# Designing a nanobody against an HU family DNA-binding protein

The target is an HU family DNA-binding protein from Eubacteriales: MVKNDVLRNVAGKLEGYSQKDVEAVLSAYAEVVIETLTNDKTEKVPLIGIGNFTAKHVDEKSGIVQLGENKGSTWHKDAEDQLAFKISKSVKTLA

The starting nanobody, numbered sequentially like the target, is: QVQLQESGGGLVQAGGSLKLSCTASGLTSDIQAMGWFRQIARKKREFVASIYVVTGSKNYLDSVKGRFIISRDDAKNTLYLQMNSLKPEDTAVYYCAAMEFYSNVDSPKAWDYWGQGTQVTVSS

This is the structural model for those sequences.
């Protein structure tokens, strides 16, 4: 299923909303998710009826290159916060 | 393949204006945002401005708010940066960028496609 299929199917569930209207709403929702979680890593942003977008902390990592022409050198990856999604318990099963 | 080409850079005196252009080819409907970054040698790329493709929402670096105006011509697939009241600290290589998936616009890692850059030099 590609983007246009999603827009068409969502618009098909509504009266008075074009695919362009649906795209505008979904795009604005995505902006709210990213901006909210960028500004407050403790927030949750619901995808209503399915789950919550959250920020997940990933610790820094480092190590020694094991293979290739750079074998034996060090590498480092900084800690970061990543976008994550937690599915609602009630929706997990698609049976 | 997405390709970005900047133009409009040059030498200008402090207080002057320049308008940068970025022509895009190969854009897909999956591009969510376009923006401008700038870089002084040996420093990290700094976010300048962005515009979301669908909503038209704009973001600016605080130090350029009120002086720089980002805009887009959808028909020409061209991104612009109008730079007014230029200061010597605005001197940098300016890069056009495009983002495929929504992310923090301030982070260079969020941007999937980059142009070659155009030099802007503001003399005192």
């Amino acid at each position: 299923m590609v983007k246009n299929d999603v827009l068409r199917n969502v618009a098909g569930k509504l009266e008075g909303y074009s695919q362009k209207d649906v795209e505008a709403v979904l795009s604005a929702y995505a902006e709210v998710v990213i901006e909210t979680l960028t500004n407050d890593k403790t927030e949750k942003v619901p995808l209503i009826g399915i789950g919550n977008f959250t920020a997940k902390h990933v610790d820094e990592k480092s190590g020694i290159v094991q293979l290739g022409e750079n074998k034996g050198s060090t590498w480092h990856k900084d800690a970061e916060d990543q976008l994550a999604f937690k599915i609602s318990k009630s929706v997990k099963t698609l049976a | 393949q997405v390709q970005l080409q900047e133009s409009g850079g040059g030498l200008v005196q402090a207080g002057g204006s320049l308008k940068l252009s970025c022509t895009a080819s190969g854009l897909t409907s999956d591009i969510q945002a376009m923006g401008w970054f700038r870089q002084i040698a040996r420093k990290k790329r700094e976010f300048v401005a962005s515009i979301y493709v669908v909503t038209g929402s704009k973001n600016y670096l605080d130090s350029v708010k009120g002086r720089f105006i980002i805009s887009r011509d959808d028909a020409k697939n061209t991104l612009y940066l109008q730079m007014n009241s230029l200061k010597p600290e605005d001197t940098a290589v300016y890069y056009c960028a495009a983002m495929e998936f929504y992310s923090n616009v301030d982070s260079p890692k969020a941007w999937d496609y980059w142009g070659q850059g155009t030099q802007v030099t503001v003399s005192s």

Nothing here comes from measurement, as every structure and outcome is a computed prediction.

## The three binding loops

Problem: The template, meaning the best design so far, is at first the starting nanobody. With Q32Y/P108A, would it be predicted to hold the target more firmly?

Solution: No, less firmly. Neither binder Gln32 in CDR1 nor Pro108 in CDR3 has a steady target contact, yet the candidate cannot be placed reliably. The contacts do not explain this loss.

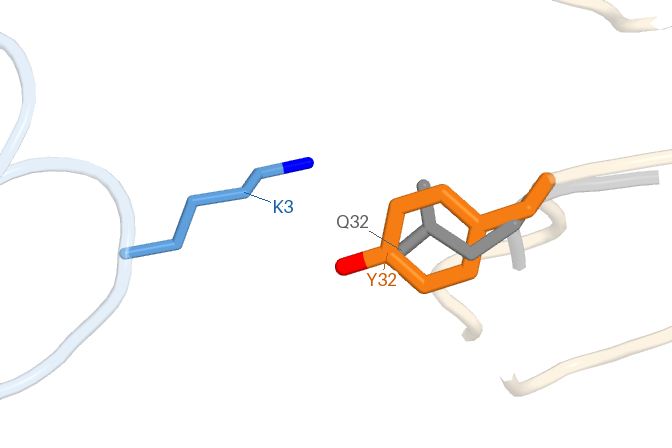
Q32Y is shown with target Lys3, the old side chain in gray, the new one in orange and the target in blue. Throughout, dashed lines are the polar contacts of just the one model drawn; a bond that most other predictions lack is treated as absent in the text.

Problem: Is S103G a gain, a loss or neutral for predicted binding?

Solution: A gain, and this candidate becomes the template. Serine and glycine at this CDR3 position both just graze target Ile34. Glycine allows more backbone shapes, so the loop may settle more comfortably.

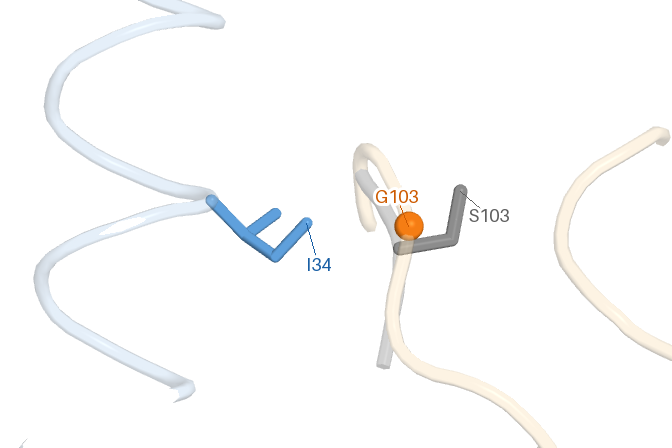
S103G is shown with target Ile34.

Problem: Does Y52F/T55A give better predicted affinity than the template has?

Solution: No, far poorer, with no dependable binding mode. In the template's CDR2, Tyr52 rests against target Glu31 and hydrogen-bonds to Glu35. Binder Thr55 nestles against target Ser27, Ala28 and Glu31, hydrogen-bonding to the last. Each mutation removes a hydroxyl, and either could be responsible.

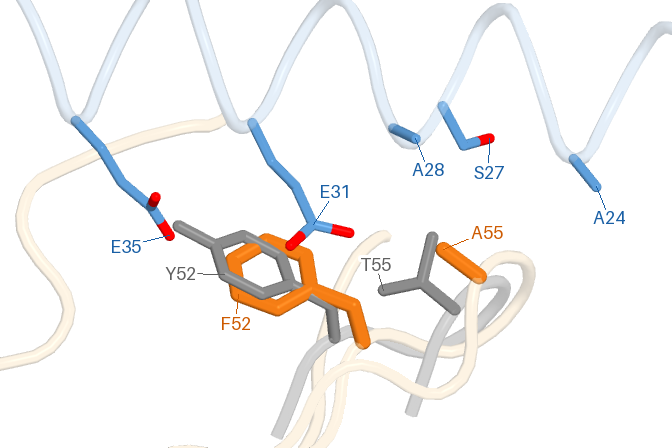
Y52F/T55A is shown with target Ser27, Ala28, Glu31 and Glu35.

Problem: Would S29Q/G103H tighten the binder's predicted hold?

Solution: No, it loosens it greatly. The template's Ser29 makes a backbone hydrogen bond to target Lys3, and its Gly103 brushes target Ile34. The candidate's placement is too uncertain to show which larger side chain causes trouble.

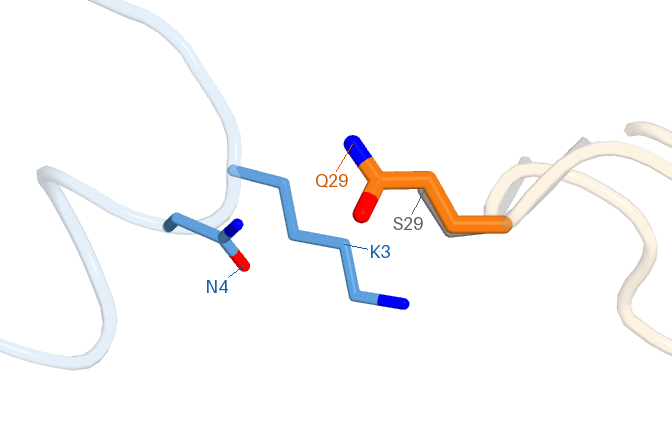
S29Q is shown with target Lys3 and Asn4.

Problem: Does V54F/T55S count as a gain, a loss or neutral for modelled binding?

Solution: A large loss, leaving no trustworthy complex. Binder Val54 lies against target Glu23, Ala24 and Ser27, a helical surface where phenylalanine may be too bulky. Serine at binder position 55 keeps the hydroxyl but loses threonine's methyl group. The two effects cannot be separated.

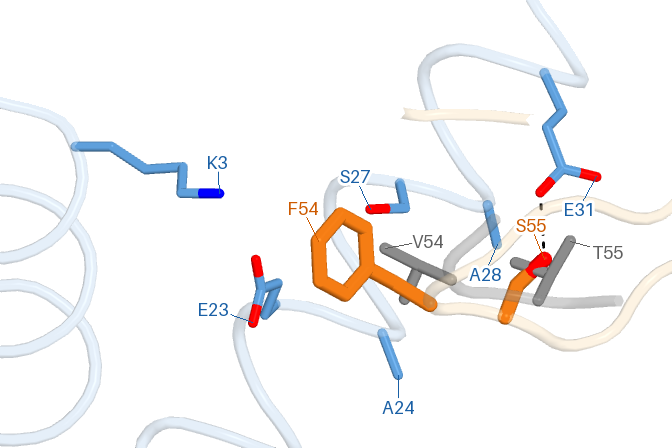
V54F/T55S is shown with target Glu23, Ala24, Ser27, Ala28 and Glu31.

Problem: Does G103W improve on the template's computed affinity?

Solution: No, it is far poorer. Binder Gly103 only skims target Ile34, but with tryptophan there the binder has no clear placement. A large, rigid ring may not fit between CDR3 and the target.

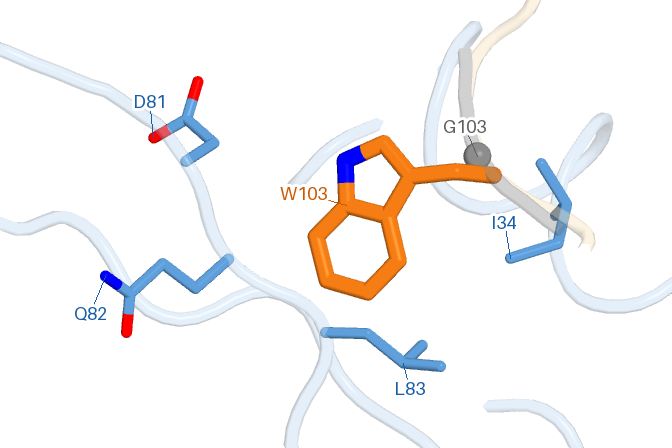
G103W is laid onto the template's pose, with target Ile34, Asp81, Gln82 and Leu83.

Problem: With Y52N/V54H/T55L/Y102H, would the binder be expected to grip more firmly?

Solution: No, much less firmly, and no convincing complex emerges. Three CDR2 contact residues change along with CDR3's Tyr102, which leans on target Ala30 and Ile34. Both packing and hydrogen bonding probably suffer, but no single mutation can be blamed.

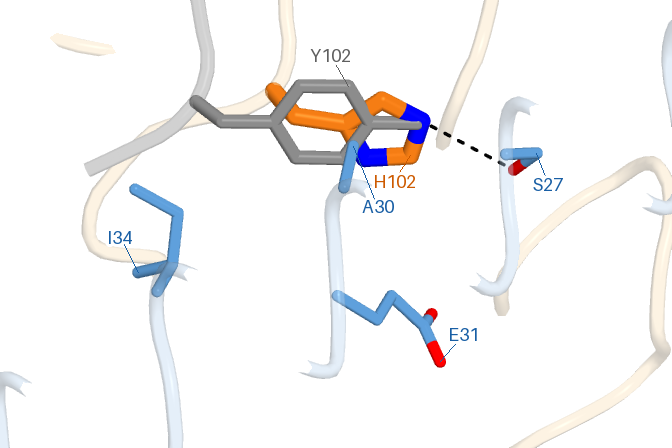
Y102H is shown with target Ser27, Ala30, Glu31 and Ile34.

## Around target Glu31, Ile34 and Glu35

Problem: For predicted binding, is Q32K/S57R a gain, a loss or neutral?

Solution: A gain, and both mutations enter the template. Binder Ser57 in CDR2 hardly reaches target Glu31, whereas the longer, positively charged arginine forms salt bridges with both Glu31 and Glu35. Binder position 32 still has no steady contact, and Ser29 loses its backbone hydrogen bond to target Lys3. The bridges are the likely cause, though this candidate does not isolate them.

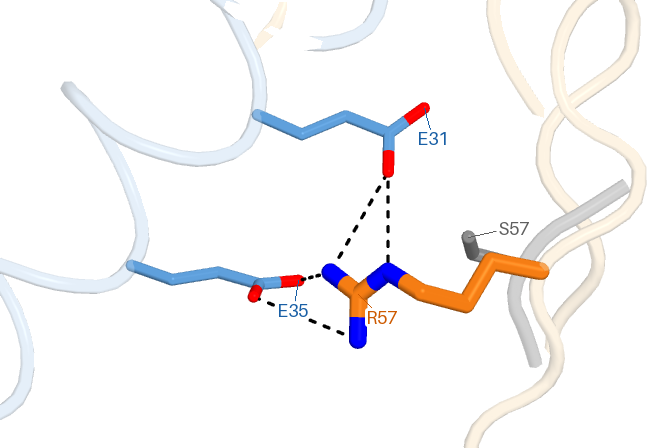
S57R is shown with target Glu31 and Glu35.

Problem: Does G103I give better modelled affinity than the template?

Solution: No, far poorer. Glycine's faint contact with target Ile34 gives way to an uncertain placement, with no sign of new hydrophobic packing. Isoleucine branches close to the backbone and may restrict the shape of CDR3.

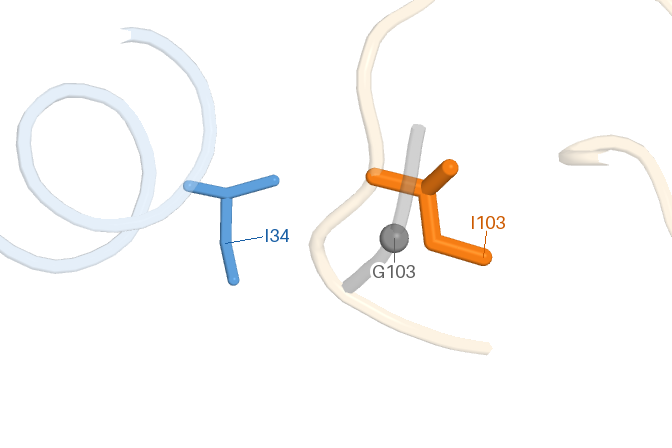
G103I is shown with target Ile34.

Problem: Would K32L/R57S/K58T/G103S make the predicted hold firmer?

Solution: No, much weaker, with no reliable binding mode. The binder loses the arginine that bridges target Glu31 and Glu35, and the helpful Gly103 reverts to serine. Its Lys32 and Lys58 have no steady contacts, but removing their charges may further reduce attraction to this acidic patch.

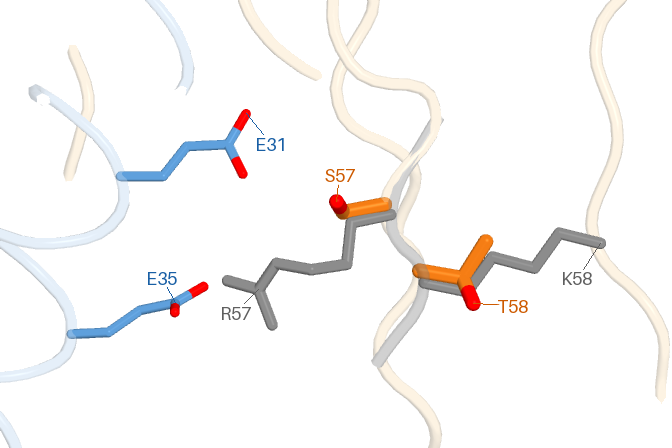
R57S/K58T is shown with target Glu31 and Glu35.

Problem: Is Y102F a gain, a loss or neutral for computed binding?

Solution: Neutral, so the template keeps Tyr102. The tyrosine sits against target Ala30 and Ile34, while phenylalanine sits against Ser27, Ala30 and Glu31. One set of contacts seems to replace the other, suggesting that this hydroxyl is dispensable.

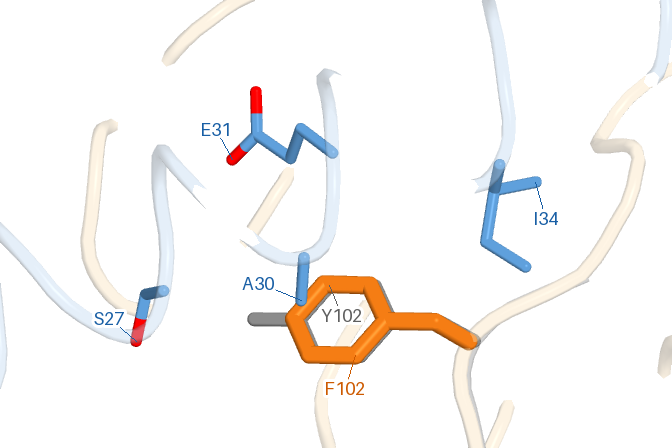
Y102F is shown with target Ser27, Ala30, Glu31 and Ile34.

Problem: Does R57Y raise predicted affinity above the template's?

Solution: No, it lowers it. Tyrosine only brushes target Glu31 and Glu35, so the salt bridges disappear, and new packing of binder Tyr52 against target Glu35 does not compensate. This suggests that binder position 57 needs charge as well as reach.

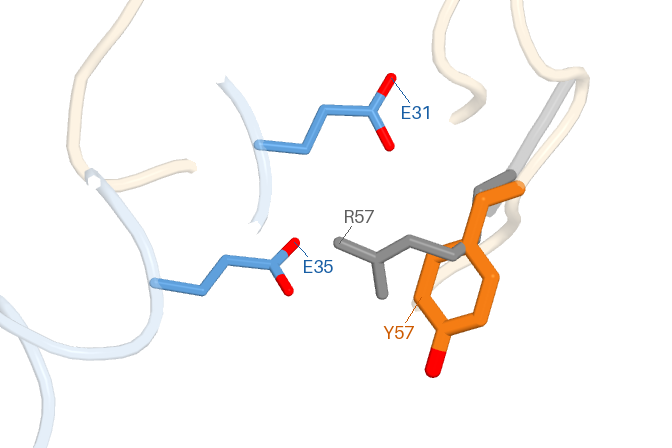
R57Y is shown with target Glu31 and Glu35.

## CDR2 against the target helix

Problem: With Y52N alone, would the modelled binder hold on more firmly?

Solution: No, far less firmly, and its position becomes unclear. Asparagine can form hydrogen bonds, but it is probably too short to cover target Glu31 and reach Glu35 as tyrosine does.

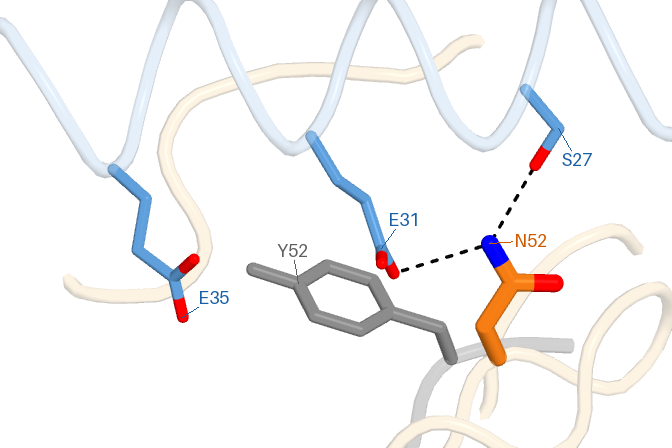
Y52N is shown with target Ser27, Glu31 and Glu35.

Problem: Should T55W be labelled a gain, a loss or neutral for predicted binding?

Solution: A large loss, with no credible complex. Binder Thr55 fits closely against target Ser27, Ala28 and Glu31. Tryptophan probably overfills that space, and it removes the hydroxyl available to target Glu31.

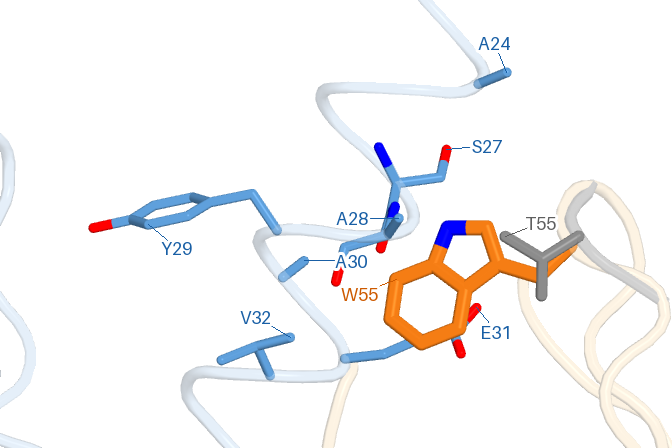
T55W is laid onto the template's pose, with target Ala24, Ser27, Ala28, Glu31 and Val32.

Problem: Does T55V give better expected affinity than the template?

Solution: No, far poorer, and the binder cannot be positioned with confidence. Valine has nearly the shape of threonine, with a methyl group in place of the hydroxyl. This points to the hydrogen bond with target Glu31 as important, beyond simply filling the space.

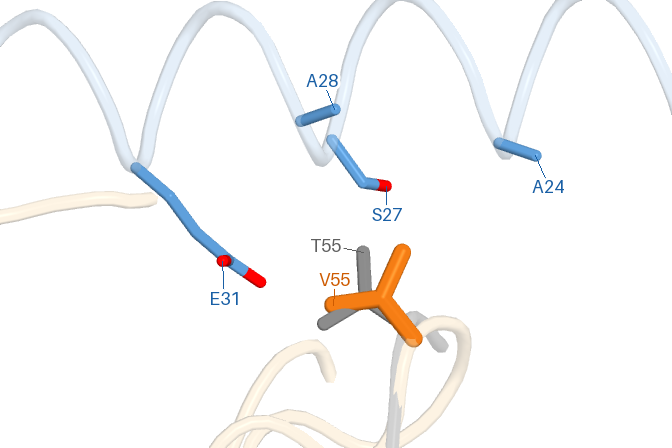
T55V is shown with target Ala24, Ser27, Ala28 and Glu31.

Problem: Would Y52I/T55F strengthen the computed grip?

Solution: No, it weakens it sharply and leaves the complex ill defined. Neither new side chain can hydrogen-bond to target Glu31 or Glu35. Covering charged carboxylates with purely hydrophobic groups is likely to be costly.

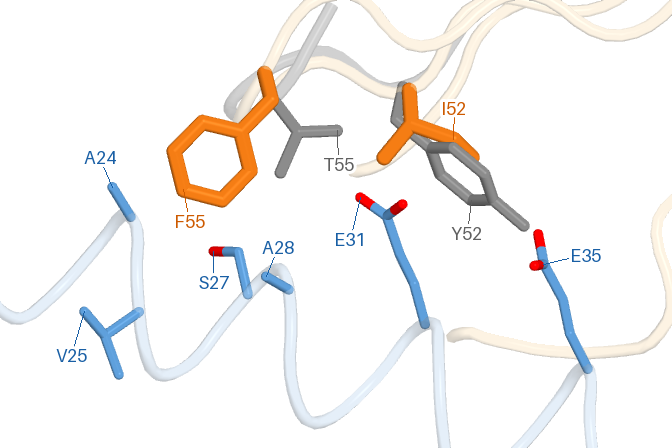
Y52I/T55F is laid onto the template's pose, with target Ser27, Ala28, Glu31 and Glu35.

Problem: Is S29T/Y52L/V54L/R57K a gain, a loss or neutral for modelled binding?

Solution: A large loss, with no dependable placement. The template's Ser29 only grazes target Lys3, while its Val54 rests on target Glu23 and Ser27. Lysine keeps the charge at binder position 57 but lacks arginine's forked tip, and Leu52 cannot hydrogen-bond to target Glu35. Losing binder Tyr52 is a plausible cause, though any of the four may contribute.

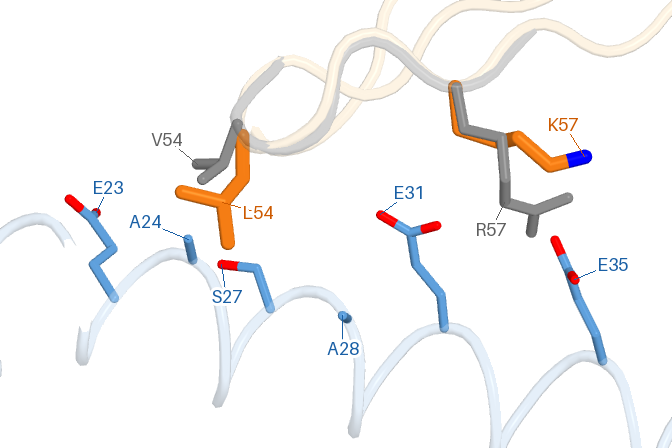
V54L/R57K is laid onto the template's pose, with target Glu23, Ser27, Glu31 and Glu35.

## CDR2, CDR3 and the edge of the site

Problem: Does Y52R/T55Y/N59R/Y102M offer better predicted affinity than the template?

Solution: No, far poorer, and no reliable complex appears. Binder Asn59 scarcely meets target Glu35, but the other mutations replace two packed aromatic rings and the hydrogen-bonding Thr55. Extra positive charge apparently cannot make up for their close fit.

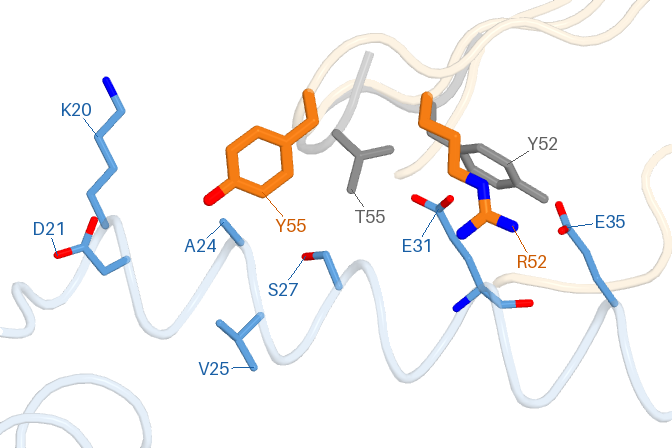
Y52R/T55Y is laid onto the template's pose, with target Ala24, Ser27, Glu31 and Glu35.

Problem: With Y102F/G103R/D106R/A110R, would the binder be predicted to hold on more firmly?

Solution: Yes, more firmly, and this candidate becomes the template. In CDR3, Phe102 again trades target Ile34 for Ser27 and Glu31 while keeping Ala30. Binder Arg103 only grazes target Ile34, as glycine does, and positions 106 and 110 have no steady contact before or after.

Since Y102F alone is neutral, the arginines probably contribute, although the contacts do not explain how. Added positive charge may draw the loop toward the acidic site from a distance. Arginine's flexibility may also let it fit at position 103, where tryptophan and isoleucine fare badly.

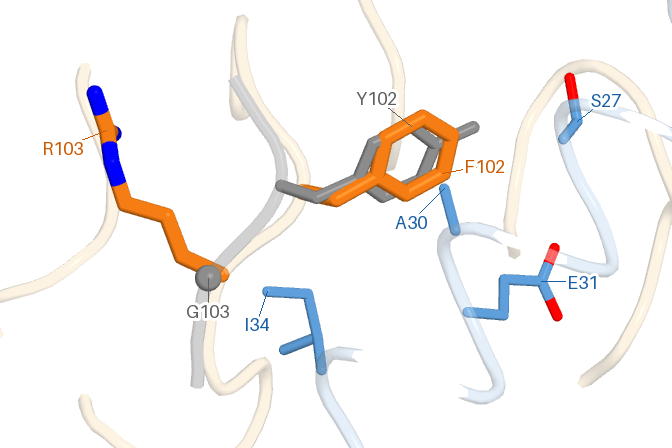
Y102F/G103R is shown with target Ser27, Ala30, Glu31 and Ile34.

## The whole interface

The best design overall carries Q32K/S57R/Y102F/S103R/D106R/A110R relative to the start: QVQLQESGGGLVQAGGSLKLSCTASGLTSDIKAMGWFRQIARKKREFVASIYVVTGRKNYLDSVKGRFIISRDDAKNTLYLQMNSLKPEDTAVYYCAAMEFFRNVRSPKRWDYWGQGTQVTVSS

It is predicted to bind far better than the starting nanobody, with moderate confidence in the modelled interface.

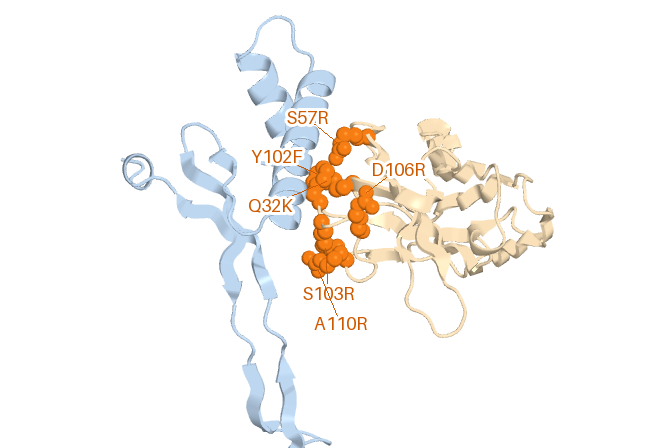
The final complex has the target in pale blue and the binder in pale orange, with side chains that differ from the start as orange spheres.

The predictions favor a binder whose CDR2 engages target Glu31 and Glu35. Binder Tyr52 supplies a ring against the first glutamate and a hydrogen bond to the second, Thr55 a compact side chain that hydrogen-bonds to the first, and Arg57 salt bridges to both.

Around this core, binder Val54 covers target Glu23, Ala24 and Ser27, and either tyrosine or phenylalanine suits binder position 102, beside target Ala30. Binder Asp30 forms a salt bridge with target Lys3, and binder Asn104 rests on target Thr38, though neither is tested by mutation. Position 103 in the binder does well with glycine, or with arginine as part of a more positive CDR3.

The predictions argue against shortening binder Tyr52, enlarging Thr55 or removing its hydroxyl, giving up the charge at 57, and putting tryptophan or isoleucine at 103. Larger residues at 54 also fare badly, though only ever alongside other mutations. Added positive charge appears to help predicted binding as long as the hydrogen-bonding core of CDR2 stays intact.